# Editing a minibinder against a Sphingobacterium phosphohistidine phosphatase

The starting design was a helical minibinder of 87 residues, set against a loop-rich patch of phosphohistidine phosphatase from Sphingobacterium. Every structure and outcome here reflects a computed view of the interface, not a laboratory measurement.

Target sequence: MDNSKKLYIIRHAKAETIPGINDFDRALTSDGIQQAKQVAAKLSAKLTLDENSMVISSPANRALQTTRIFLDVMGSSSFDIQIEETIYECTYKHMLSIINAIPDHVNHVLLFGHNPTLTDLVEYLTRKAAYLRTSSCAEIRLDGGFTFHMLSGNCADLVQIID

Starting binder sequence: MLSKEERYEKAKEFAREFFREQLINRGLDEYLNNPKFMQALMDRGVKIALNYLKEQGVDIDAMSKKQKRELKKMLFQLLEEVEKEFQ

Computed backbone of the complex, before any changes:
């Protein structure tokens, strides 16, 4: 039985590019909303959030919208979202430091953010070059005996890309 | 083109780098007295070495039990060497 911890790395869905709109405030397109719902439905079929789960998101509007769509589809609309201000502009090493601070009891983490940082992080953790399209979810499995605090280079497996 | 011996040495080097990252760079040597962590660390090291060999054309499914056991012994020795680097 696989009791390994899992990290789900999710790139925000497709966002509008309207002149004059602040990048931070860009909203999802109608296609982006549909895209997020489809991926979230696939994730919902295999994951139920509980008290040993965490949801972490960039503060950017497009990331929070994506996060709330995933939670709604997963039947978890009231689940707490940990907003990490620095994810909006960070390196994959900084994102790793956020992951390394996750408490030991946590078994499943959803992490919503931006490329190229997410793609770089997946490659760092798994040694697999896997480009993440909008709404894509990289399912990453930690080896038994490892916690999120211990996560570093080449320490985990890329199970699949859900897109 | 690497020789068979060079491919095995490179595979060991990748495992050594992984052990160094965990024990030295991340400071996780304190967990070595935990059997579950020790087993996970060794299992990942073996997987890293075997994955490299497979990428280099070695038929790892055809390796005998003896060959796999010898690889594991060599990697355990590497782990011990890395552990001693910071004592």
């Amino acid at each position: 039985m696989d009791n390994s911890k899992k990290l789900y790395i999710i790139r925000h869905a497709k966002a509008e590019t309207i002149p004059g709109i602040n990048d931070f405030d860009r909203a999802l397109t109608s296609d982006g909303i549909q895209q997020a719902k489809q991926v979230a439905a696939k994730l919902s079929a295999k994951l139920t959030l509980d008290e040993n789960s965490m949801v972490i998101s960039s503060p950017a509007n497009r990331a929070l919208q994506t996060t709330r769509i995933f939670l709604d589809v997963m039947g978890s609309s009231s689940f707490d979202i940990q907003i990490e201000e620095t994810i909006y502009e960070c390196t994959y090493k900084h994102m790793l430091s956020i992951i390394n601070a996750i408490p030991d009891h946590v078994n499943h983490v959803l992490l919503f953010g931006h490329n190229p940082t997410l793609t770089d992080l997946v490659e760092y953790l798994t040694r697999k070059a896997a480009y993440l399209r909008t709404s894509s979810c990289a399912e990453i499995r930690l080896d038994g005996g490892f916690t999120f605090h211990m996560l570093s280079g080449n320490c985990a497996d890329l199970v699949q890309i859900i897109d | 083109m690497l020789s068979k011996e060079e491919r095995y040495e490179k595979a060991k080097e990748f495992a050594r780098e992984f052990f160094r990252e965990q024990l030295i760079n991340r400071g996780l040597d304190e967990y070595l007295n935990n059997p579950k962590f020790m087993q996970a660390l060794m299992d990942r090291g073996v997987k890293i070495a075997l994955n490299y060999l497979k990428e280099q054309g070695v038929d790892i499914d055809a390796m005998s039990k003896k060959q796999k056991r010898e690889l594991k012994k060599m990697l355990f020795q590497l782990l011990e060497e890395v552990e001693k680097e910071f004592q």

From the binder's first helix, F18 rested against target F146 and C155, while E21, Q22 and R26 formed hydrogen bonds with target Y124, S152 and N100, respectively. Binder L28 and Y31 in the second helix and F37 in the third gathered around target M150. Further along the third helix, A40 met target F146, I48 met target N154, and R44 and K47 faced the acidic patch formed by target D143 and D157.

Each mutant was made from, and compared with, the best design so far, called the template.

## Mutant 1: A11I

Against the target, the A11I mutant was predicted to perform worse than the template. Binder A11, in the first helix, had no lasting contact with the target, yet with isoleucine there the binder could not be placed reliably. Contacts did not explain this, though the larger, branched side chain may have disturbed the binder's own packing. The starting design remained the template.

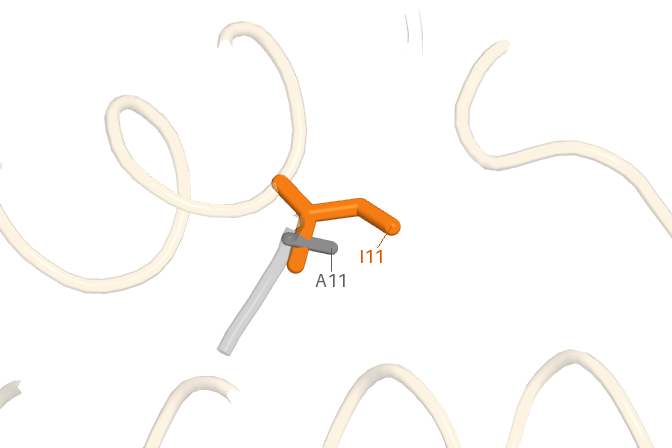
A11I laid onto the template's pose, with the old side chain gray and the new one orange; target residues, blue in close-ups, are too distant to appear here. Throughout, dashed lines are the polar contacts of just the one model drawn; a bond that most other predictions lack is treated as absent in the text.

## Mutant 2: R26H

Carrying R26H, the binder was predicted to bind better than the template. From the first helix, R26 had hydrogen-bonded to target N100 and the backbone of H149 and L151, and leaned on S152. Histidine kept the H149 bond and the S152 contact, gave up the others, and settled against target M150.

Elsewhere, binder E21 gained a salt bridge with target K93, binder Q22 reached target C155, and binder R44 bonded to the backbone of target N154, although binder F37 lost its contact with target F146. The compact ring probably let the surrounding interface seat better. R26H was carried forward.

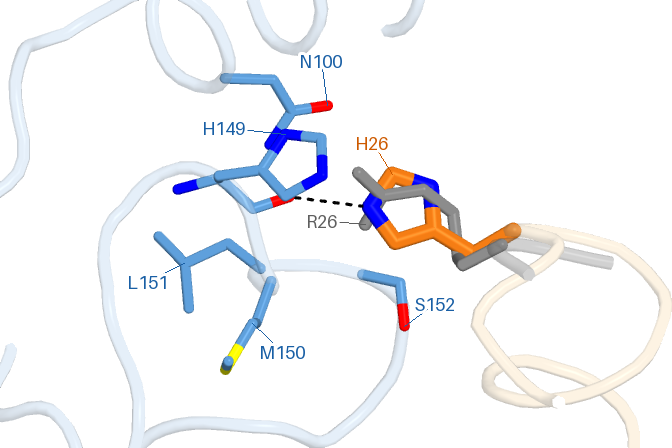
R26H with target N100, H149, M150, L151 and S152.

## Mutant 3: R44N

For the R44N mutant, the predicted strength of binding shrank sharply. In the template's third helix, R44 formed salt bridges with target D143 and D157, hydrogen-bonded to N154 and A156, and lay against F146 and C155. With asparagine, no dependable arrangement of the complex emerged. A short, neutral side chain presumably could neither span this site nor balance its negative charge. The edit was dropped.

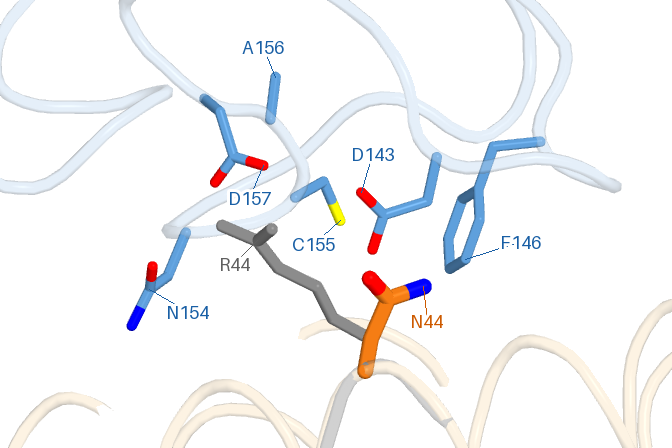
R44N laid onto the template's pose, with target D143, F146, N154, C155, A156 and D157.

## Mutant 4: A40F

A40F left the binder's modelled hold on the target far looser than the template's. The methyl group of A40, in the third helix, fitted against target G145 and F146, whereas the phenylalanine mutant had no convincing docked position. Alanine lets a helix approach a loop closely, and there was probably no room for an aromatic ring. Alanine stayed.

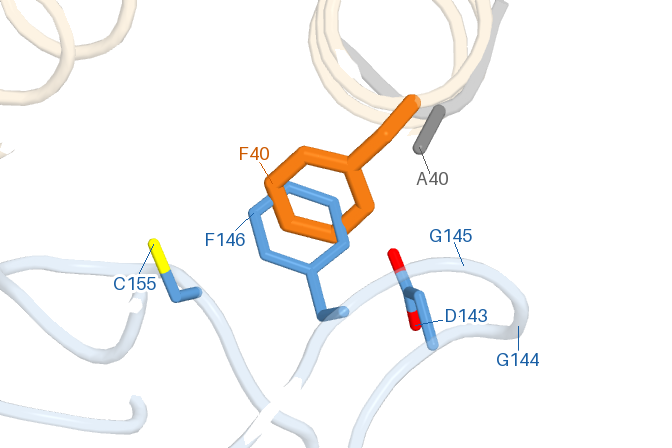
A40F laid onto the template's pose, with target D143, G144, G145, F146 and C155.

## Mutant 5: F18H

Against the target, the F18H mutant was computed to perform far worse than the template. Binder F18, in the first helix, now lay against target N154 and C155, and with histidine the binder's placement became uncertain. Although both residues have flat rings, histidine is smaller and more polar, which suggested that this spot relied on a well-fitted nonpolar surface. The template was unchanged.

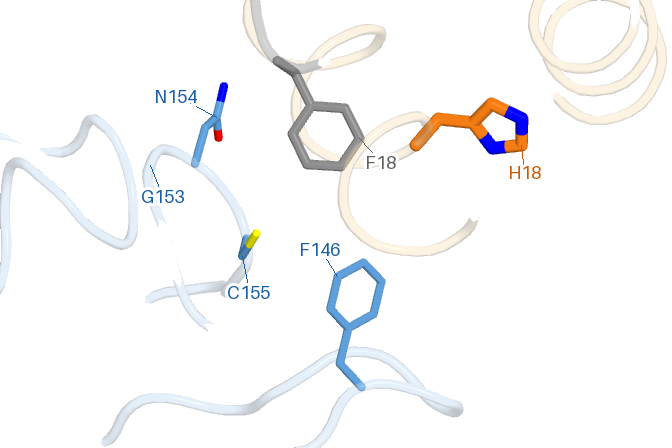
F18H laid onto the template's pose, with target F146, G153, N154 and C155.

## Mutant 6: R44Y

Carrying R44Y, the binder was expected to bind far worse than the template. In place of the arginine's network with target D143, D157 and the residues around N154, there was no trustworthy pose at all. Tyrosine offers bulk and a hydrogen-bonding group, but no positive charge. Since a small and a large neutral residue had both fared badly, arginine's combination of charge, reach and hydrogen-bond donors seemed to matter. R44 was retained.

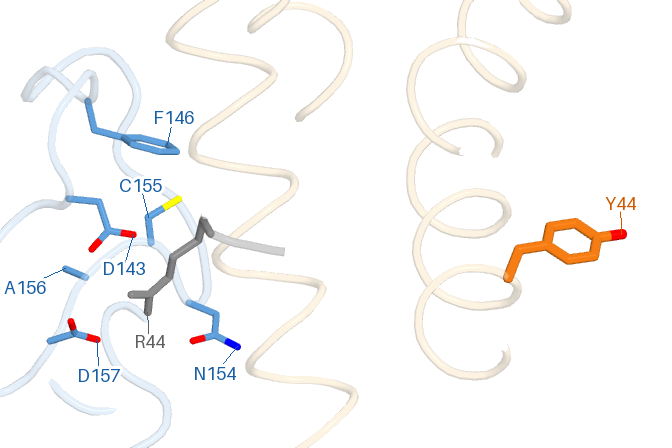
R44Y laid onto the template's pose, with target D143, F146, N154, C155, A156 and D157.

## Mutant 7: K47T

For the K47T mutant, the computed strength of binding fell. Binder K47, about a helical turn beyond R44, had formed salt bridges with target D143 and D157, while threonine made no persistent contact. Short and uncharged, it probably left the acidic patch less well matched. Lysine was kept.

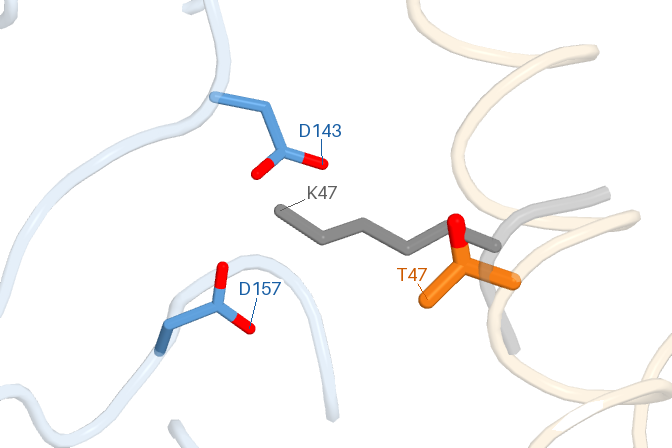
K47T with target D143 and D157.

## Mutant 8: Q22N

Q22N left the binder's predicted hold on the target tighter than the template's. In the first helix, Q22 had hydrogen-bonded to target S152 and the backbone of M150, and rested on C155. Asparagine, shorter by a methylene group, only brushed those residues and target F146 and G153.

The gains appeared nearby. Binder N25 met target S152, binder E30 bonded to target H149, and binder H26 moved its hydrogen bond from the backbone of target H149 to that of M150. Meanwhile, binder H26 lost its packing against target S152, as did binder L28 against target M150. The shorter amide may have helped by letting its neighbors rearrange. Q22N joined R26H in the template.

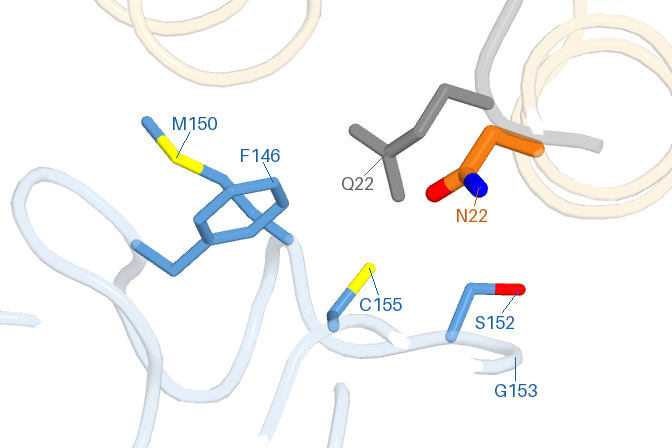
Q22N with target F146, M150, S152, G153 and C155.

## Mutant 9: E21W

Against the target, the E21W mutant performed worse than the template in the prediction. Binder E21, in the first helix, had paired with target K93 and both hydrogen-bonded to and leaned on target Y124. Tryptophan lay against target Y124 and G153 but made none of those polar links. Binder N22 gained a bond to the backbone of target G153, yet the new contacts apparently could not repay the loss of the carboxylate. The edit was set aside.

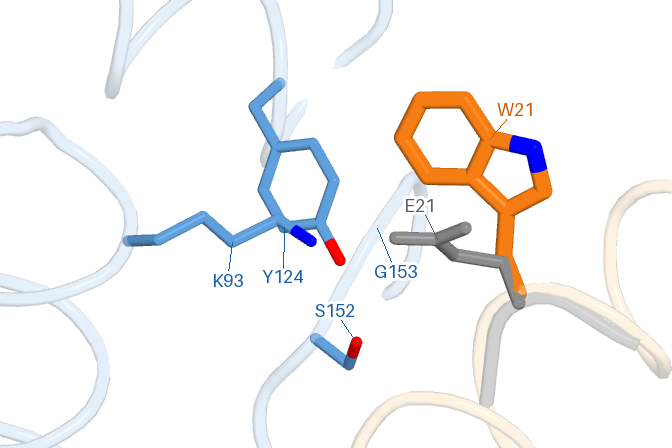
E21W with target K93, Y124, S152 and G153.

## Mutant 10: R7K

Carrying R7K, the binder was predicted to bind much like the template. Neither residue at this position, early in the first helix, engaged the target consistently. A swap that preserved charge away from the interface probably had little to disturb. The template kept R7.

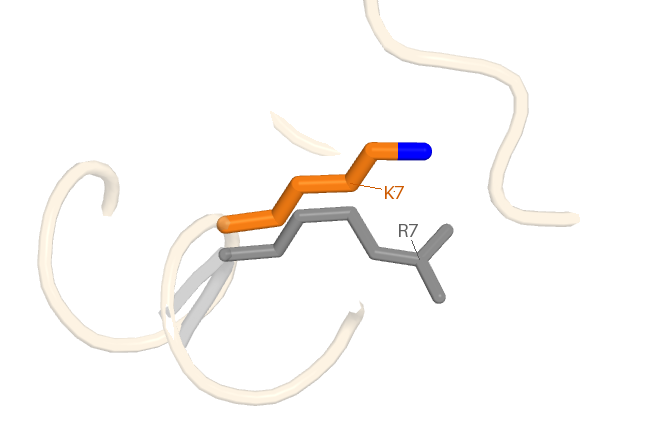
R7K, with no target residue near enough to be drawn.

## Mutant 11: F18W

For the F18W mutant, the modelled strength of binding declined. Phenylalanine had rested on target N154 and C155; tryptophan stayed against C155 and hydrogen-bonded to the backbone of G153 and N154. Binder R44 also gained packing against target C155 and A156, and binder K47 a salt bridge with target D157.

However, binder E21 lost its salt bridge with target K93, and binder N25 came away from target S152. The larger ring may have shifted the first helix. Together with F18H, this pointed to a site suited to phenylalanine's size and nonpolar character, and F18 stayed.

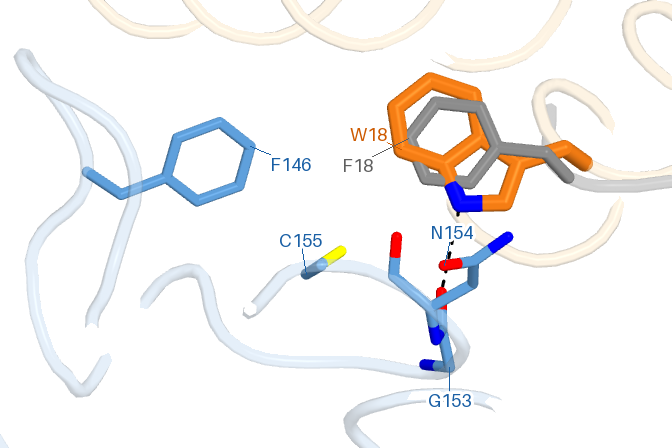
F18W with target F146, G153, N154 and C155.

## Mutant 12: N34F

N34F left the binder's computed hold on the target much looser than the template's. Binder N34, in the loop between the second and third helices, had only grazed target M150, and phenylalanine found no stable partner. Binder R44 and K47 made the same gains as with F18W, so the contacts did not account for the decline. Asparagine often supports turns and helix starts, and the loop may have depended on it. The edit was not kept.

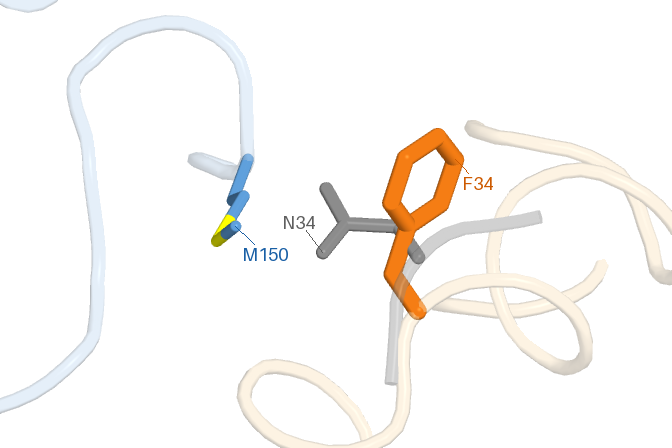
N34F with target M150.

## Mutant 13: E30R

Against the target, the E30R mutant was expected to perform worse than the template. Binder E30, in the second helix, hydrogen-bonded to target H149. Arginine did so too and added packing against that residue, which left the result unexplained by contacts. Reversing the charge may have made the local electrostatics less favorable. E30 remained.

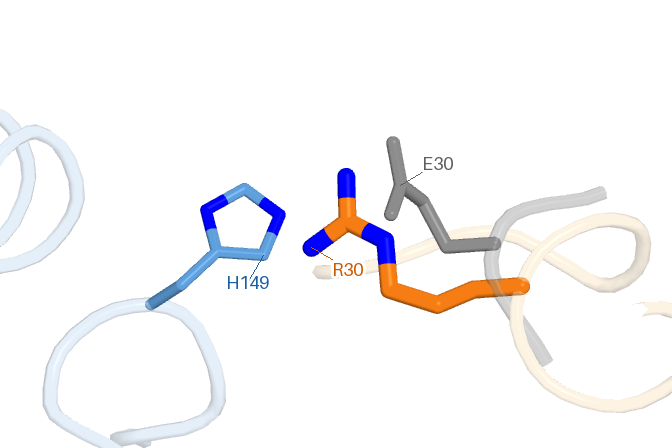
E30R with target H149.

## Mutant 14: E21Q

Carrying E21Q, the binder was predicted to bind far worse than the template. Glutamine lost the salt bridge with target K93 and the hydrogen bond to target Y124, and merely skimmed Y124 and S152. The gains at binder R44 and K47 recurred but did not compensate. Because glutamine is close to glutamate in shape, this mutant strengthened the inference from E21W that negative charge mattered here. Glutamate was retained.

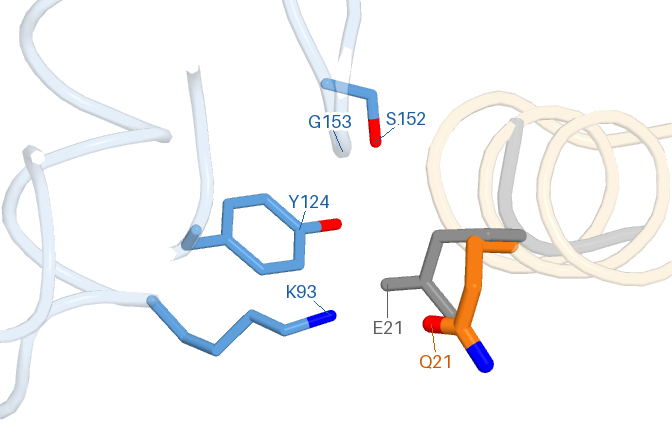
E21Q with target K93, Y124, S152 and G153.

## Mutant 15: N25H

For the N25H mutant, the predicted strength of binding grew. Binder N25, in the first helix, had rested only on target S152. Histidine kept that contact, lay against target L96 and hydrogen-bonded to target N100, once a partner of binder R26. Binder N22 also gained a bond to the backbone of target G153. The ring seemed to bridge the target's loop and a neighboring helix, supplying both a packing face and a polar nitrogen. N25H entered the template.

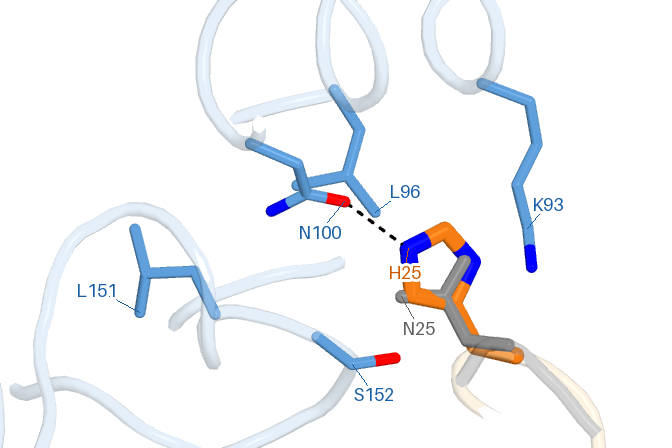
N25H with target K93, L96, N100, L151 and S152.

## Mutant 16: I24E

I24E left the binder's modelled hold on the target about as it was. Neither isoleucine nor glutamate at this first-helix position kept up any contact with the target. Adjacent residues in a helix point in different directions, so this side chain probably faced away from the surface that binder H25 engaged. The edit was not carried forward.

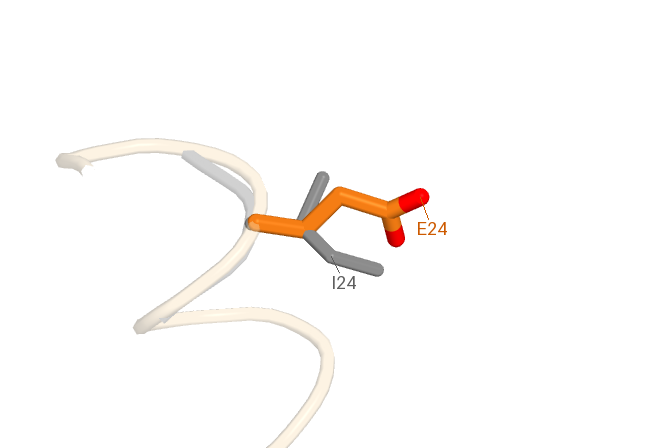
I24E, with no target residue near enough to be drawn.

## The final design

The best design overall combined R26H, Q22N and N25H. It was predicted to bind far better than the starting design, and its interface was modelled with confidence.

Final binder sequence: MLSKEERYEKAKEFAREFFRENLIHHGLDEYLNNPKFMQALMDRGVKIALNYLKEQGVDIDAMSKKQKRELKKMLFQLLEEVEKEFQ

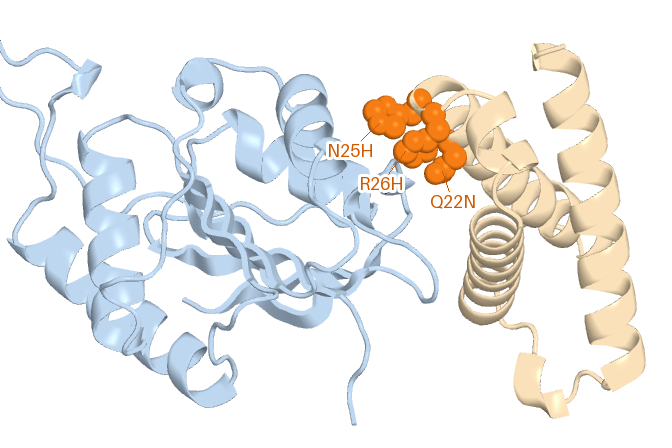
The whole final complex, with the target pale blue, the binder pale orange and the side chains changed by Q22N, N25H and R26H as orange spheres.

## What this target wants from a binder

The predictions favored matched charges at separate sites: long, positive side chains at binder R44 and K47 for the patch of target D143 and D157, and a carboxylate at binder E21 for target K93 and Y124. Every neutral replacement tried at these positions lowered predicted binding.

They also favored closely fitted nonpolar groups, with binder F18 against target N154 and C155 and the small binder A40 against target G145 and F146. Binder F37 and I48 covered target M150 and N154, respectively, though neither was varied. Along the target's H149 to G153 stretch and the nearby L96 and N100, the preferred binder residues were polar: a short amide at 22, histidines at 25 and 26, and glutamate at 30.

The predictions argued against bulk at binder position 40, a more polar or larger ring at 18, charge reversal at 30 and phenylalanine in the loop at 34. The edits at 7 and 24 made little difference. Added contacts alone were a poor guide, as the favored edits adjusted the polar face of the first helix while leaving the charged anchors in place.